Stepwise Mutations in a Nanobody Against a Bacterial Tail Assembly Chaperone

The target is a tail assembly chaperone from Bacteria.

Target sequence: MCESLGTEPLESEIPVDYEDLPVDAQEALQIYNKLRDEWDGFNGVYLGKNYAGILDIFTILDVPVEDRRTLFDLINMIDRHRMKALAEEREARKSQK

Starting nanobody, numbered sequentially from its first residue: QVQLVESGGGLVQAGGSLRLSCAASRRTIFFDEMAWFRQAPGKEREFVAKIDWISGSTTYGDSVKGRFTISRDKGKNTVYLQMDSLKPEDTAVYYCAAFIYLYLGGRYREIDYWGQGTQVTVSS

A model of the two together, with the target as the first chain:
Amino acid sequence: MCESLGTEPLESEIPVDYEDLPVDAQEALQIYNKLRDEWDGFNGVYLGKNYAGILDIFTILDVPVEDRRTLFDLINMIDRHRMKALAEEREARKSQK
Amino acid sequence: QVQLVESGGGLVQAGGSLRLSCAASRRTIFFDEMAWFRQAPGKEREFVAKIDWISGSTTYGDSVKGRFTISRDKGKNTVYLQMDSLKPEDTAVYYCAAFIYLYLGGRYREIDYWGQGTQVTVSS
């Protein structure tokens, strides 16, 4: 059975302890959540977040310029983690014929 | 942890005005919405007003519409409740709340923060 992208996924939960994260991690996760997901629908591959407009998001949210590099790096780290998790999930699905 | 600190409560005569403030303890936390709720003795908590943090769009409870105004100062990470034409039935503990909405991996999460409340008493 061939599944379309994203159906029946292993769910990436926001931890119940979100409030225990460091402030910059909390902010990074919130901004990360505002970015659009990109998928290669043909291959069922998650391509991560689309970073178009991230400067506009920083501007709208009044993020101080001095904080933006740190937040961007944290957002990218979250993005890489999720891409890796979904890639591993996709590989696991392939072994289920 | 985020702390919400309310201020501005007190005793006021009917027909008077009062302005409540609520500031978050960390200015770098980005809330999606902030709101005011109230609870009178022996009653359930009642929605008063909310404001979308980015757009400034507001929503009010029917019992306060036209008399109360919610506003925010994004630079101070603070929300305000201007209460005009106060009535004895407005007597309650007023709670500030802040909300973060997260949607990740097909799961919706709502993170909420609550202040400890400030007493508003309206005498006749």
């Amino acid at each position: 059975m061939c599944e379309s992208l994203g159906t029946e996924p292993l769910e990436s939960e926001i931890p119940v302890d979100y409030e225990d994260l460091p402030v910059d991690a909390q902010e990074a996760l919130q901004i990360y959540n505002k970015l659009r997901d990109e998928w290669d629908g043909f291959n069922g591959v998650y391509l991560g977040k689309n970073y178009a407009g991230i400067l506009d998001i920083f501007t709208i949210l009044d993020v101080p310029v001095e904080d933006r590099r740190t937040l961007f790096d944290l957002i990218n780290m979250i993005d890489r983690h999720r891409m890796k998790a979904l890639a591993e999930e996709r590989e696991a699905r392939k072994s289920q014929k | 942890q985020v702390q919400l600190v309310e201020s501005g409560g007190g005793l006021v005569q009917a027909g008077g005005s009062l302005r409540l403030s609520c500031a978050a303890s960390r200015r770098t936390i980005f809330f999606d919405e902030m709101a005011w709720f109230r609870q009178a003795p022996g009653k359930e908590r009642e929605f008063v007003a909310k404001i979308d943090w980015i757009s400034g769009s507001t929503t009010y409870g029917d019992s306060v519409k036209g008399r109360f105004t919610i506003s925010r100062d994004k630079g101070k990470n603070t929300v305000y409740l201007q209460m005009d034409s106060l009535k004895p039935e407005d007597t309650a503990v007023y709670y500030c709340a802040a909300f973060i909405y997260l949607y990740l991996g097909g799961r919706y999460r709502e993170i909420d923060y609550w202040g400890q409340g400030t007493q508003v008493t309206v005498s006749s």

Nothing here is measured in the laboratory: the structures and every effect on binding are predictions from a model.

1. The first parent is the starting nanobody, and the first mutation is R26S. R26 sits in CDR1, the first binding loop, where it packs against V23 of the target and hydrogen-bonds to target Q26. Serine is much shorter and carries no charge. The mutation is computed to be unfavorable, so the parent stays as it is. The model does not place the variant reliably, so no new contacts can be read. A likely reason is size: serine is probably too short to replace the arginine's contacts with both residues.

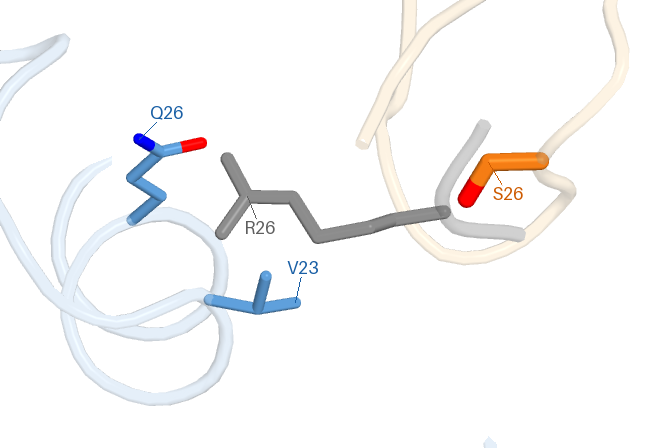
Close-up of R26S, with the old side chain in gray, the new one in orange and target residues V23 and Q26 in blue. These views use one predicted model apiece and draw its polar contacts as dashes; a bond that most other predictions lack is treated as absent in the text.

2. The next mutation is I29P, also in CDR1. In the parent, I29 packs on target Q26, and its backbone hydrogen-bonds to target E27. Predicted affinity increases, and I29P is carried forward into a new parent. P29 now packs on both V23 and Q26, while the backbone bond to E27 is gone. The whole pose shifts: binder R109 gains a salt bridge with target E19, and binder D32 loses one with target K34. Proline is still nonpolar, which probably suits V23, but the shift makes it hard to say how much of the gain arises at position 29 itself.

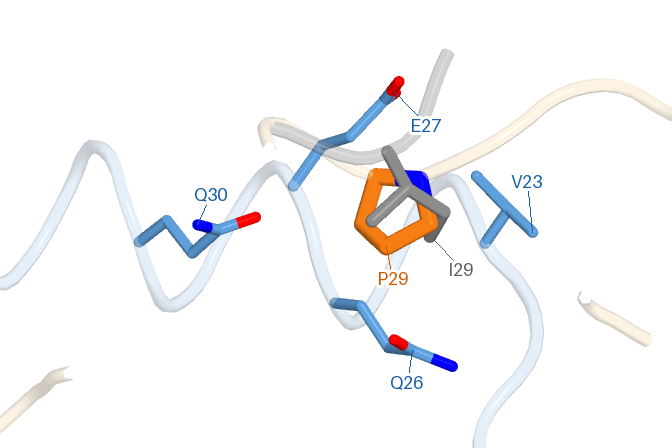
Close-up of I29P with target residues V23, Q26, E27 and Q30.

3. Three mutations arrive together: P29G/F30L/L104N. P29 packs on target V23 and Q26. Its neighbor F30 packs on E27, Q30, I31, L61 and V63 of the target and makes a backbone hydrogen bond to Q30. L104, in the third binding loop, CDR3, packs on target I14 and Y18. For the combination, predicted affinity decreases by a large margin, and the parent is kept. No dependable pose comes with it, so the new contacts are unknown. Losing the aromatic ring at position 30 may well contribute, but this step cannot divide the blame among the three.

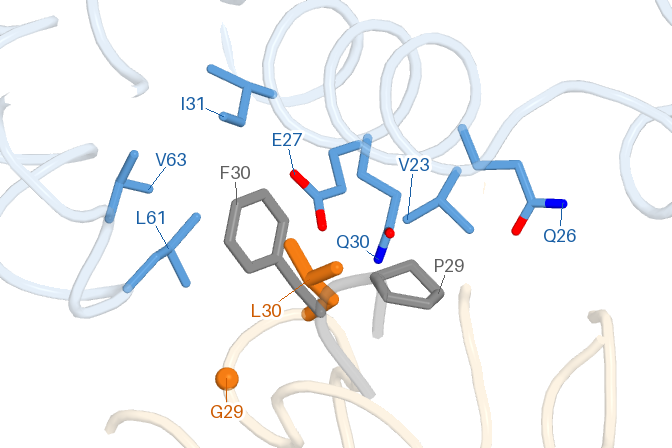
Close-up of P29G and F30L with target residues V23, Q26, E27, Q30, I31, L61 and V63.

4. This step stays within CDR3 and combines I100M/Y103F/Y113H. In the parent, I100 packs on target Q30, Y103 uses its backbone to hydrogen-bond to target N33, and Y113 packs on target E19 and hydrogen-bonds to target Q26. The trio is computed to be strongly unfavorable, and none of it is kept. Again the model offers no pose worth interpreting. Histidine is smaller than tyrosine and may fill the space beside E19 less well, but the three changes are not separated here.

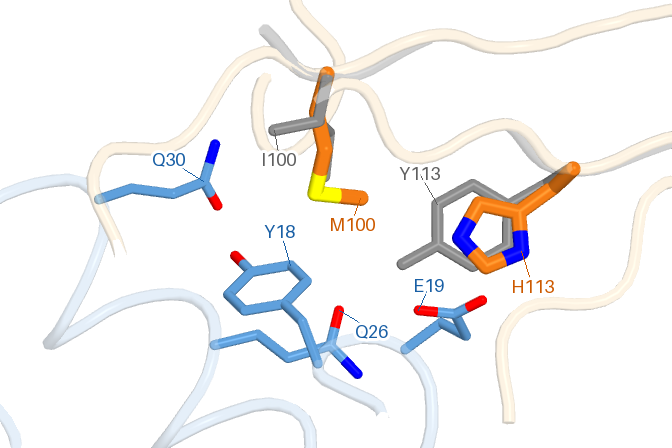
Close-up of I100M and Y113H, with the variant laid onto the earlier design's pose, and target residues Y18, E19, Q26 and Q30.

5. T28I changes a small polar residue of CDR1 into a larger, nonpolar one. T28 makes only marginal contact with V23 and E27 of the target. Despite the added bulk, predicted affinity decreases, and threonine remains in the parent. I28 does pack on both V23 and E27, but the pose moves. Binder D32 regains its salt bridge with target K34, L102 packs on N33 and L104 packs on V16. In exchange, F30 no longer packs on V63, and two salt bridges disappear: K74 with D62 and R109 with E19. The larger side chain probably improves its own contacts at the expense of others.

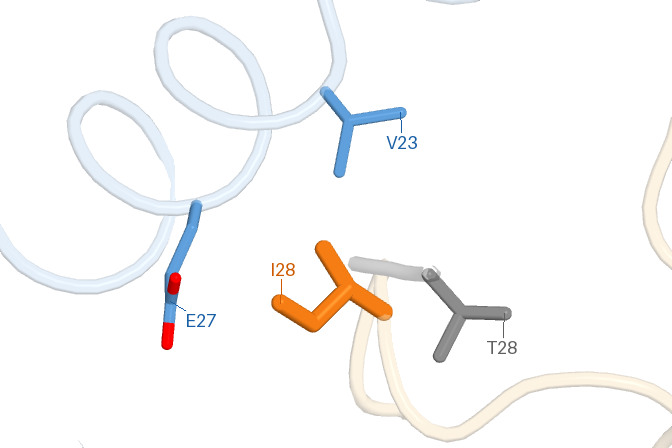
Close-up of T28I with target residues V23 and E27.

6. Next comes R27H/S55G/L104N. In CDR1, R27 packs on target V23 and forms a salt bridge with target E27. S55, in CDR2, has no lasting contact with the target. L104 packs on target I14 and Y18. Together the three are computed to be favorable, and all are carried forward. H27 still packs on V23, and both packs on and hydrogen-bonds to E27. N104 packs on S12 and I14, hydrogen-bonds to S12, and its side chain reaches the backbone of E13 and I14. Elsewhere, L102 gains packing on I14, and R109 gains a hydrogen bond to the backbone of V16. A polar side chain at 104 seems well matched to the exposed backbone of this target loop, though the step does not isolate it from the other two.

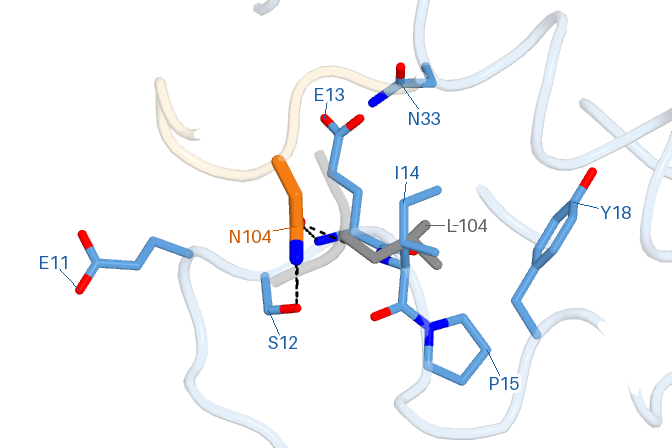
Close-up of L104N with target residues E11, S12, E13, I14, P15, Y18 and N33.

7. The mutation N104A now tests that position alone. The parent's N104 makes the contacts just described with S12, E13 and I14. Alanine is smaller and cannot hydrogen-bond through its side chain. The change is computed to be unfavorable, and N104 stays. A104 packs on I14 and N33 of the target, all the side chain's hydrogen bonds are lost, and so is the backbone bond between binder Y103 and target N33. The simplest inference is that the polar group of asparagine matters here.

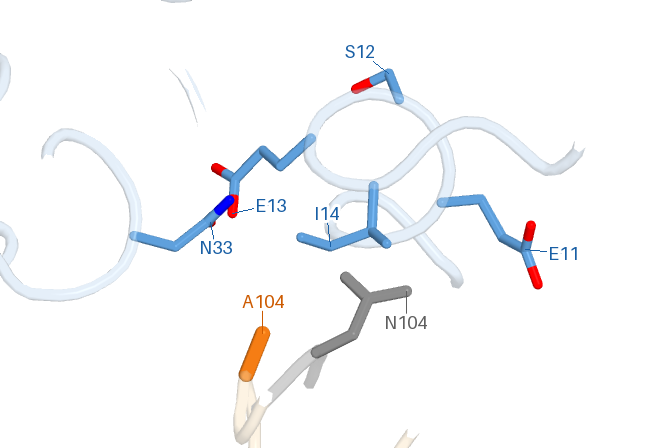
Close-up of N104A with target residues E11, S12, E13, I14 and N33.

8. Further along CDR3, the mutation is R109Y. R109 forms a salt bridge with target E19, packs on V16, and hydrogen-bonds to the backbone of P15 and V16. Predicted affinity decreases sharply, and the parent keeps its arginine. Y109 packs on I14 instead. N104 gains a hydrogen bond to N33 but loses the one to the backbone of E13. A bulky aromatic ring appears to fit poorly here and may disturb its neighbor at 104.

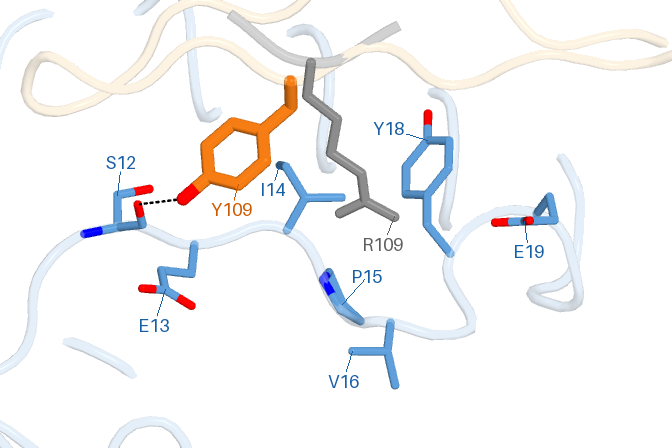
Close-up of R109Y with target residues S12, E13, I14, P15, V16, Y18 and E19.

9. P29A/F30D/N104H alters three contact positions at once. P29 packs on V23 and Q26, F30 lies against E27, Q30, I31, L61 and V63, and N104 bonds to the S12 to I14 stretch. The combination is computed to be highly unfavorable, and the parent is unchanged. The variant's pose is too uncertain to describe. One plausible reason is that aspartate puts a negative charge where a nonpolar ring had been, close to target E27, but the other two mutations may also contribute.

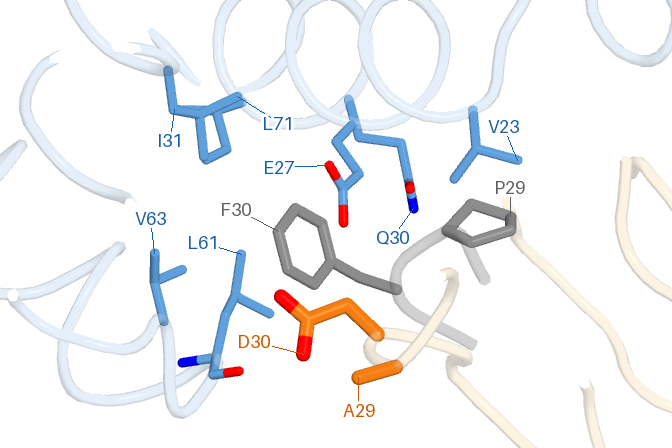
Close-up of P29A and F30D, with the variant laid onto the earlier design's pose, and target residues V23, E27, Q30, I31, L61, V63 and L71.

10. H27R/P29A/I111L restores the original arginine at 27 while changing two other positions. H27 contacts V23 and E27, P29 contacts V23 and Q26, and I111 of CDR3 packs on Y18 and E19. Predicted affinity decreases greatly, so the parent is retained. R27 forms salt bridges with target E27 and D67 and packs on P64, A29 moves to L61, and L111 keeps the contacts of I111. Meanwhile L102 loses Q30, and both R109 and Y113 lose their contacts with E19. New charge pairs evidently do not guarantee a better prediction; the lost contacts may outweigh them, and no single mutation can be blamed.

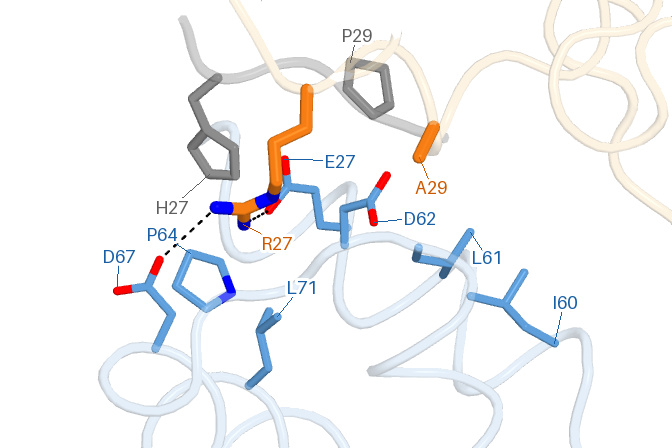
Close-up of H27R and P29A, with the old binder laid onto the new pose, and target residues E27, I60, L61, D62, P64, D67 and L71.

11. P29E is tried by itself. The proline packs on V23 and Q26 of the target; glutamate is longer and negatively charged. The mutation is computed to be very unfavorable, and P29 remains. No reliable placement is available for E29. The charge is a reasonable suspect, since it would sit beside nonpolar V23 and near the acidic E27.

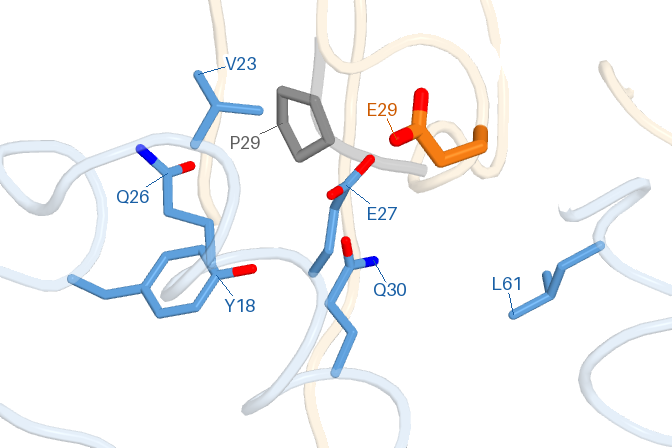
Close-up of P29E, with the variant laid onto the earlier design's pose, and target residues Y18, V23, Q26, E27, Q30 and L61.

12. F30L returns, this time alone. F30 packs on E27, Q30, I31, L61 and V63, and its backbone hydrogen-bonds to Q30. Predicted affinity falls by a wide margin, and phenylalanine is kept. The variant's contacts cannot be read with confidence. Leucine is also nonpolar, so the missing aromatic ring is the likely problem. This mutation alone is enough for a large predicted loss, which helps explain step 3 without clearing its two companions.

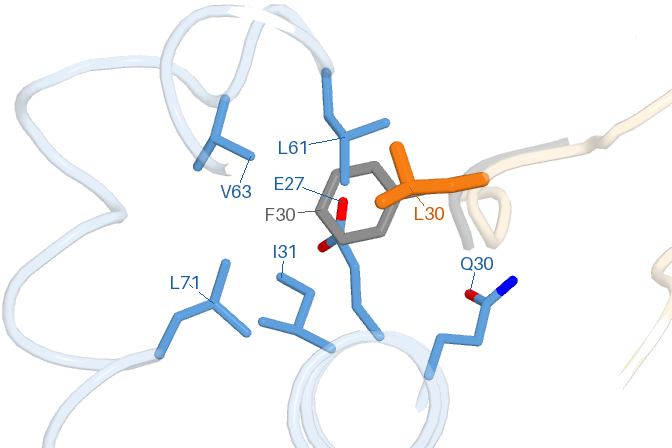
Close-up of F30L with target residues E27, Q30, I31, L61, V63 and L71.

13. E110R reverses the charge of a CDR3 residue that has no lasting contact with the target. The mutation is computed to be favorable, and R110 joins the parent. It makes no steady contact either, so the contacts do not explain the gain. The target is rich in acidic residues, and exchanging a negative charge for a positive one might help at a distance, but that is only a possibility.

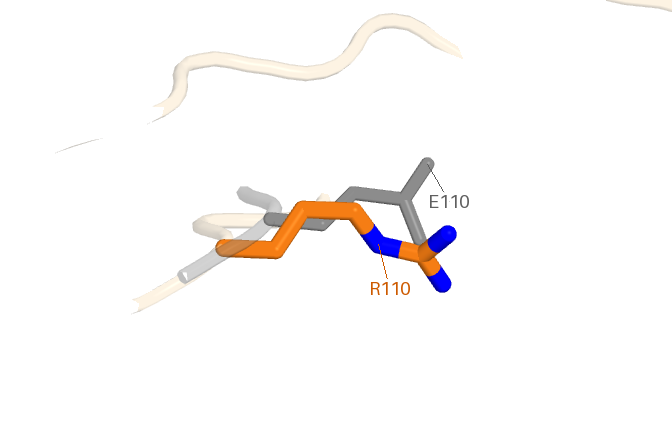
Close-up of E110R, where no target residue is close enough to be drawn.

14. F30Y keeps the aromatic ring at position 30 and adds a hydroxyl group. The parent's F30 still packs on E27, Q30, I31, L61 and V63 and bonds through its backbone to Q30. Even this small change is computed to be strongly unfavorable, and F30 stays. Y30 keeps the backbone bond and its packing on E27, L61 and V63, but not on Q30 or I31. Nearby, H27 loses its contacts with E27, and P29 no longer packs on V23. The extra polar group is probably unwelcome in a largely nonpolar setting.

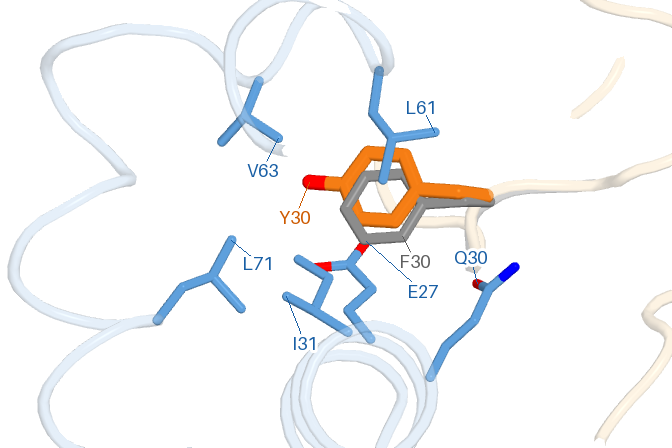
Close-up of F30Y with target residues E27, Q30, I31, L61, V63 and L71.

15. R109Q removes the charge at a position already seen in step 8. R109 pairs with E19, packs on V16 and hydrogen-bonds to the backbone of P15 and V16. Predicted affinity is essentially unchanged, and the parent keeps R109. Q109 retains little more than a light touch on I14. So the arginine's many contacts seem to add little to the prediction, and the trouble with tyrosine in step 8 more likely lies in its bulky ring than in the lost charge.

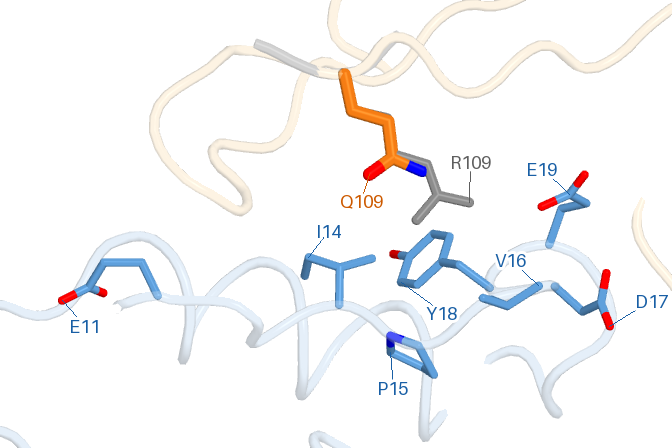
Close-up of R109Q with target residues E11, I14, P15, V16, D17, Y18 and E19.

16. N104L puts back the residue found at this position in the starting nanobody. In the current parent, the side chain of N104 hydrogen-bonds to the backbone of E13 and packs on I14. The mutation is computed to be unfavorable, and asparagine is retained. L104 packs on I14 and N33, while R109 loses its packing on V16 and its salt bridge with E19. As with alanine, the likely cost is the loss of a polar side chain facing the target's backbone.

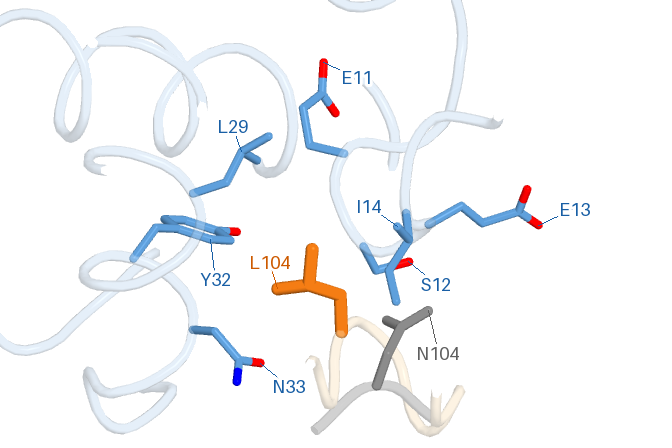
Close-up of N104L with target residues E11, S12, E13, I14, L29, Y32 and N33.

The best design overall is the parent formed at step 13, carrying R27H, I29P, S55G, L104N and E110R. Its predicted affinity is much higher than that of the starting nanobody, and its interface is modelled with confidence.

Final nanobody: QVQLVESGGGLVQAGGSLRLSCAASRHTPFFDEMAWFRQAPGKEREFVAKIDWIGGSTTYGDSVKGRFTISRDKGKNTVYLQMDSLKPEDTAVYYCAAFIYLYNGGRYRRIDYWGQGTQVTVSS

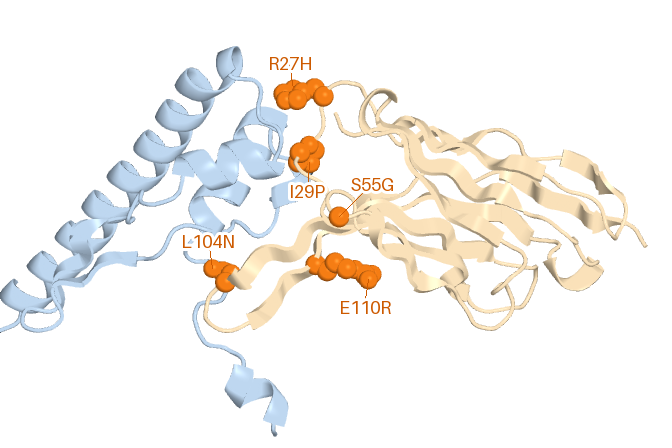
The whole final complex, with the target in pale blue, the binder in pale orange and the side chains that differ from the start as orange spheres.

What this target wants from a binder

The predictions favor a nonpolar CDR1 anchored by F30, which lies against E27, Q30, I31, L61 and V63 of the target. Leucine and tyrosine each fail there alone, so both the ring and its lack of a polar group seem to matter. Beside it, proline at 29 is preferred to isoleucine, and glutamate is best avoided; glycine and alanine were tried only in company. R26 and T28 are better left alone than changed to serine and isoleucine. Histidine at 27 contacts V23, D24 and E27 in the final model, but its own contribution was never isolated.

In CDR3, the predictions favor a small polar side chain at 104, facing the target loop around E13 and I14. Asparagine is preferred to both alanine and leucine. Position 109 tolerates arginine or glutamine but not tyrosine, so bulk is the thing to avoid. Arginine is favored over glutamate at 110, for reasons the contacts do not show. I100, L102, I111 and Y113 line the target's helical face around Y18, E19, Q26 and Q30. Keeping them is sensible, but L102 was never varied, and the others changed only in combinations.

More broadly, an added contact is not always a predicted gain: T28I packs better locally and still loses, while R109Q gives up most of its contacts at almost no predicted cost.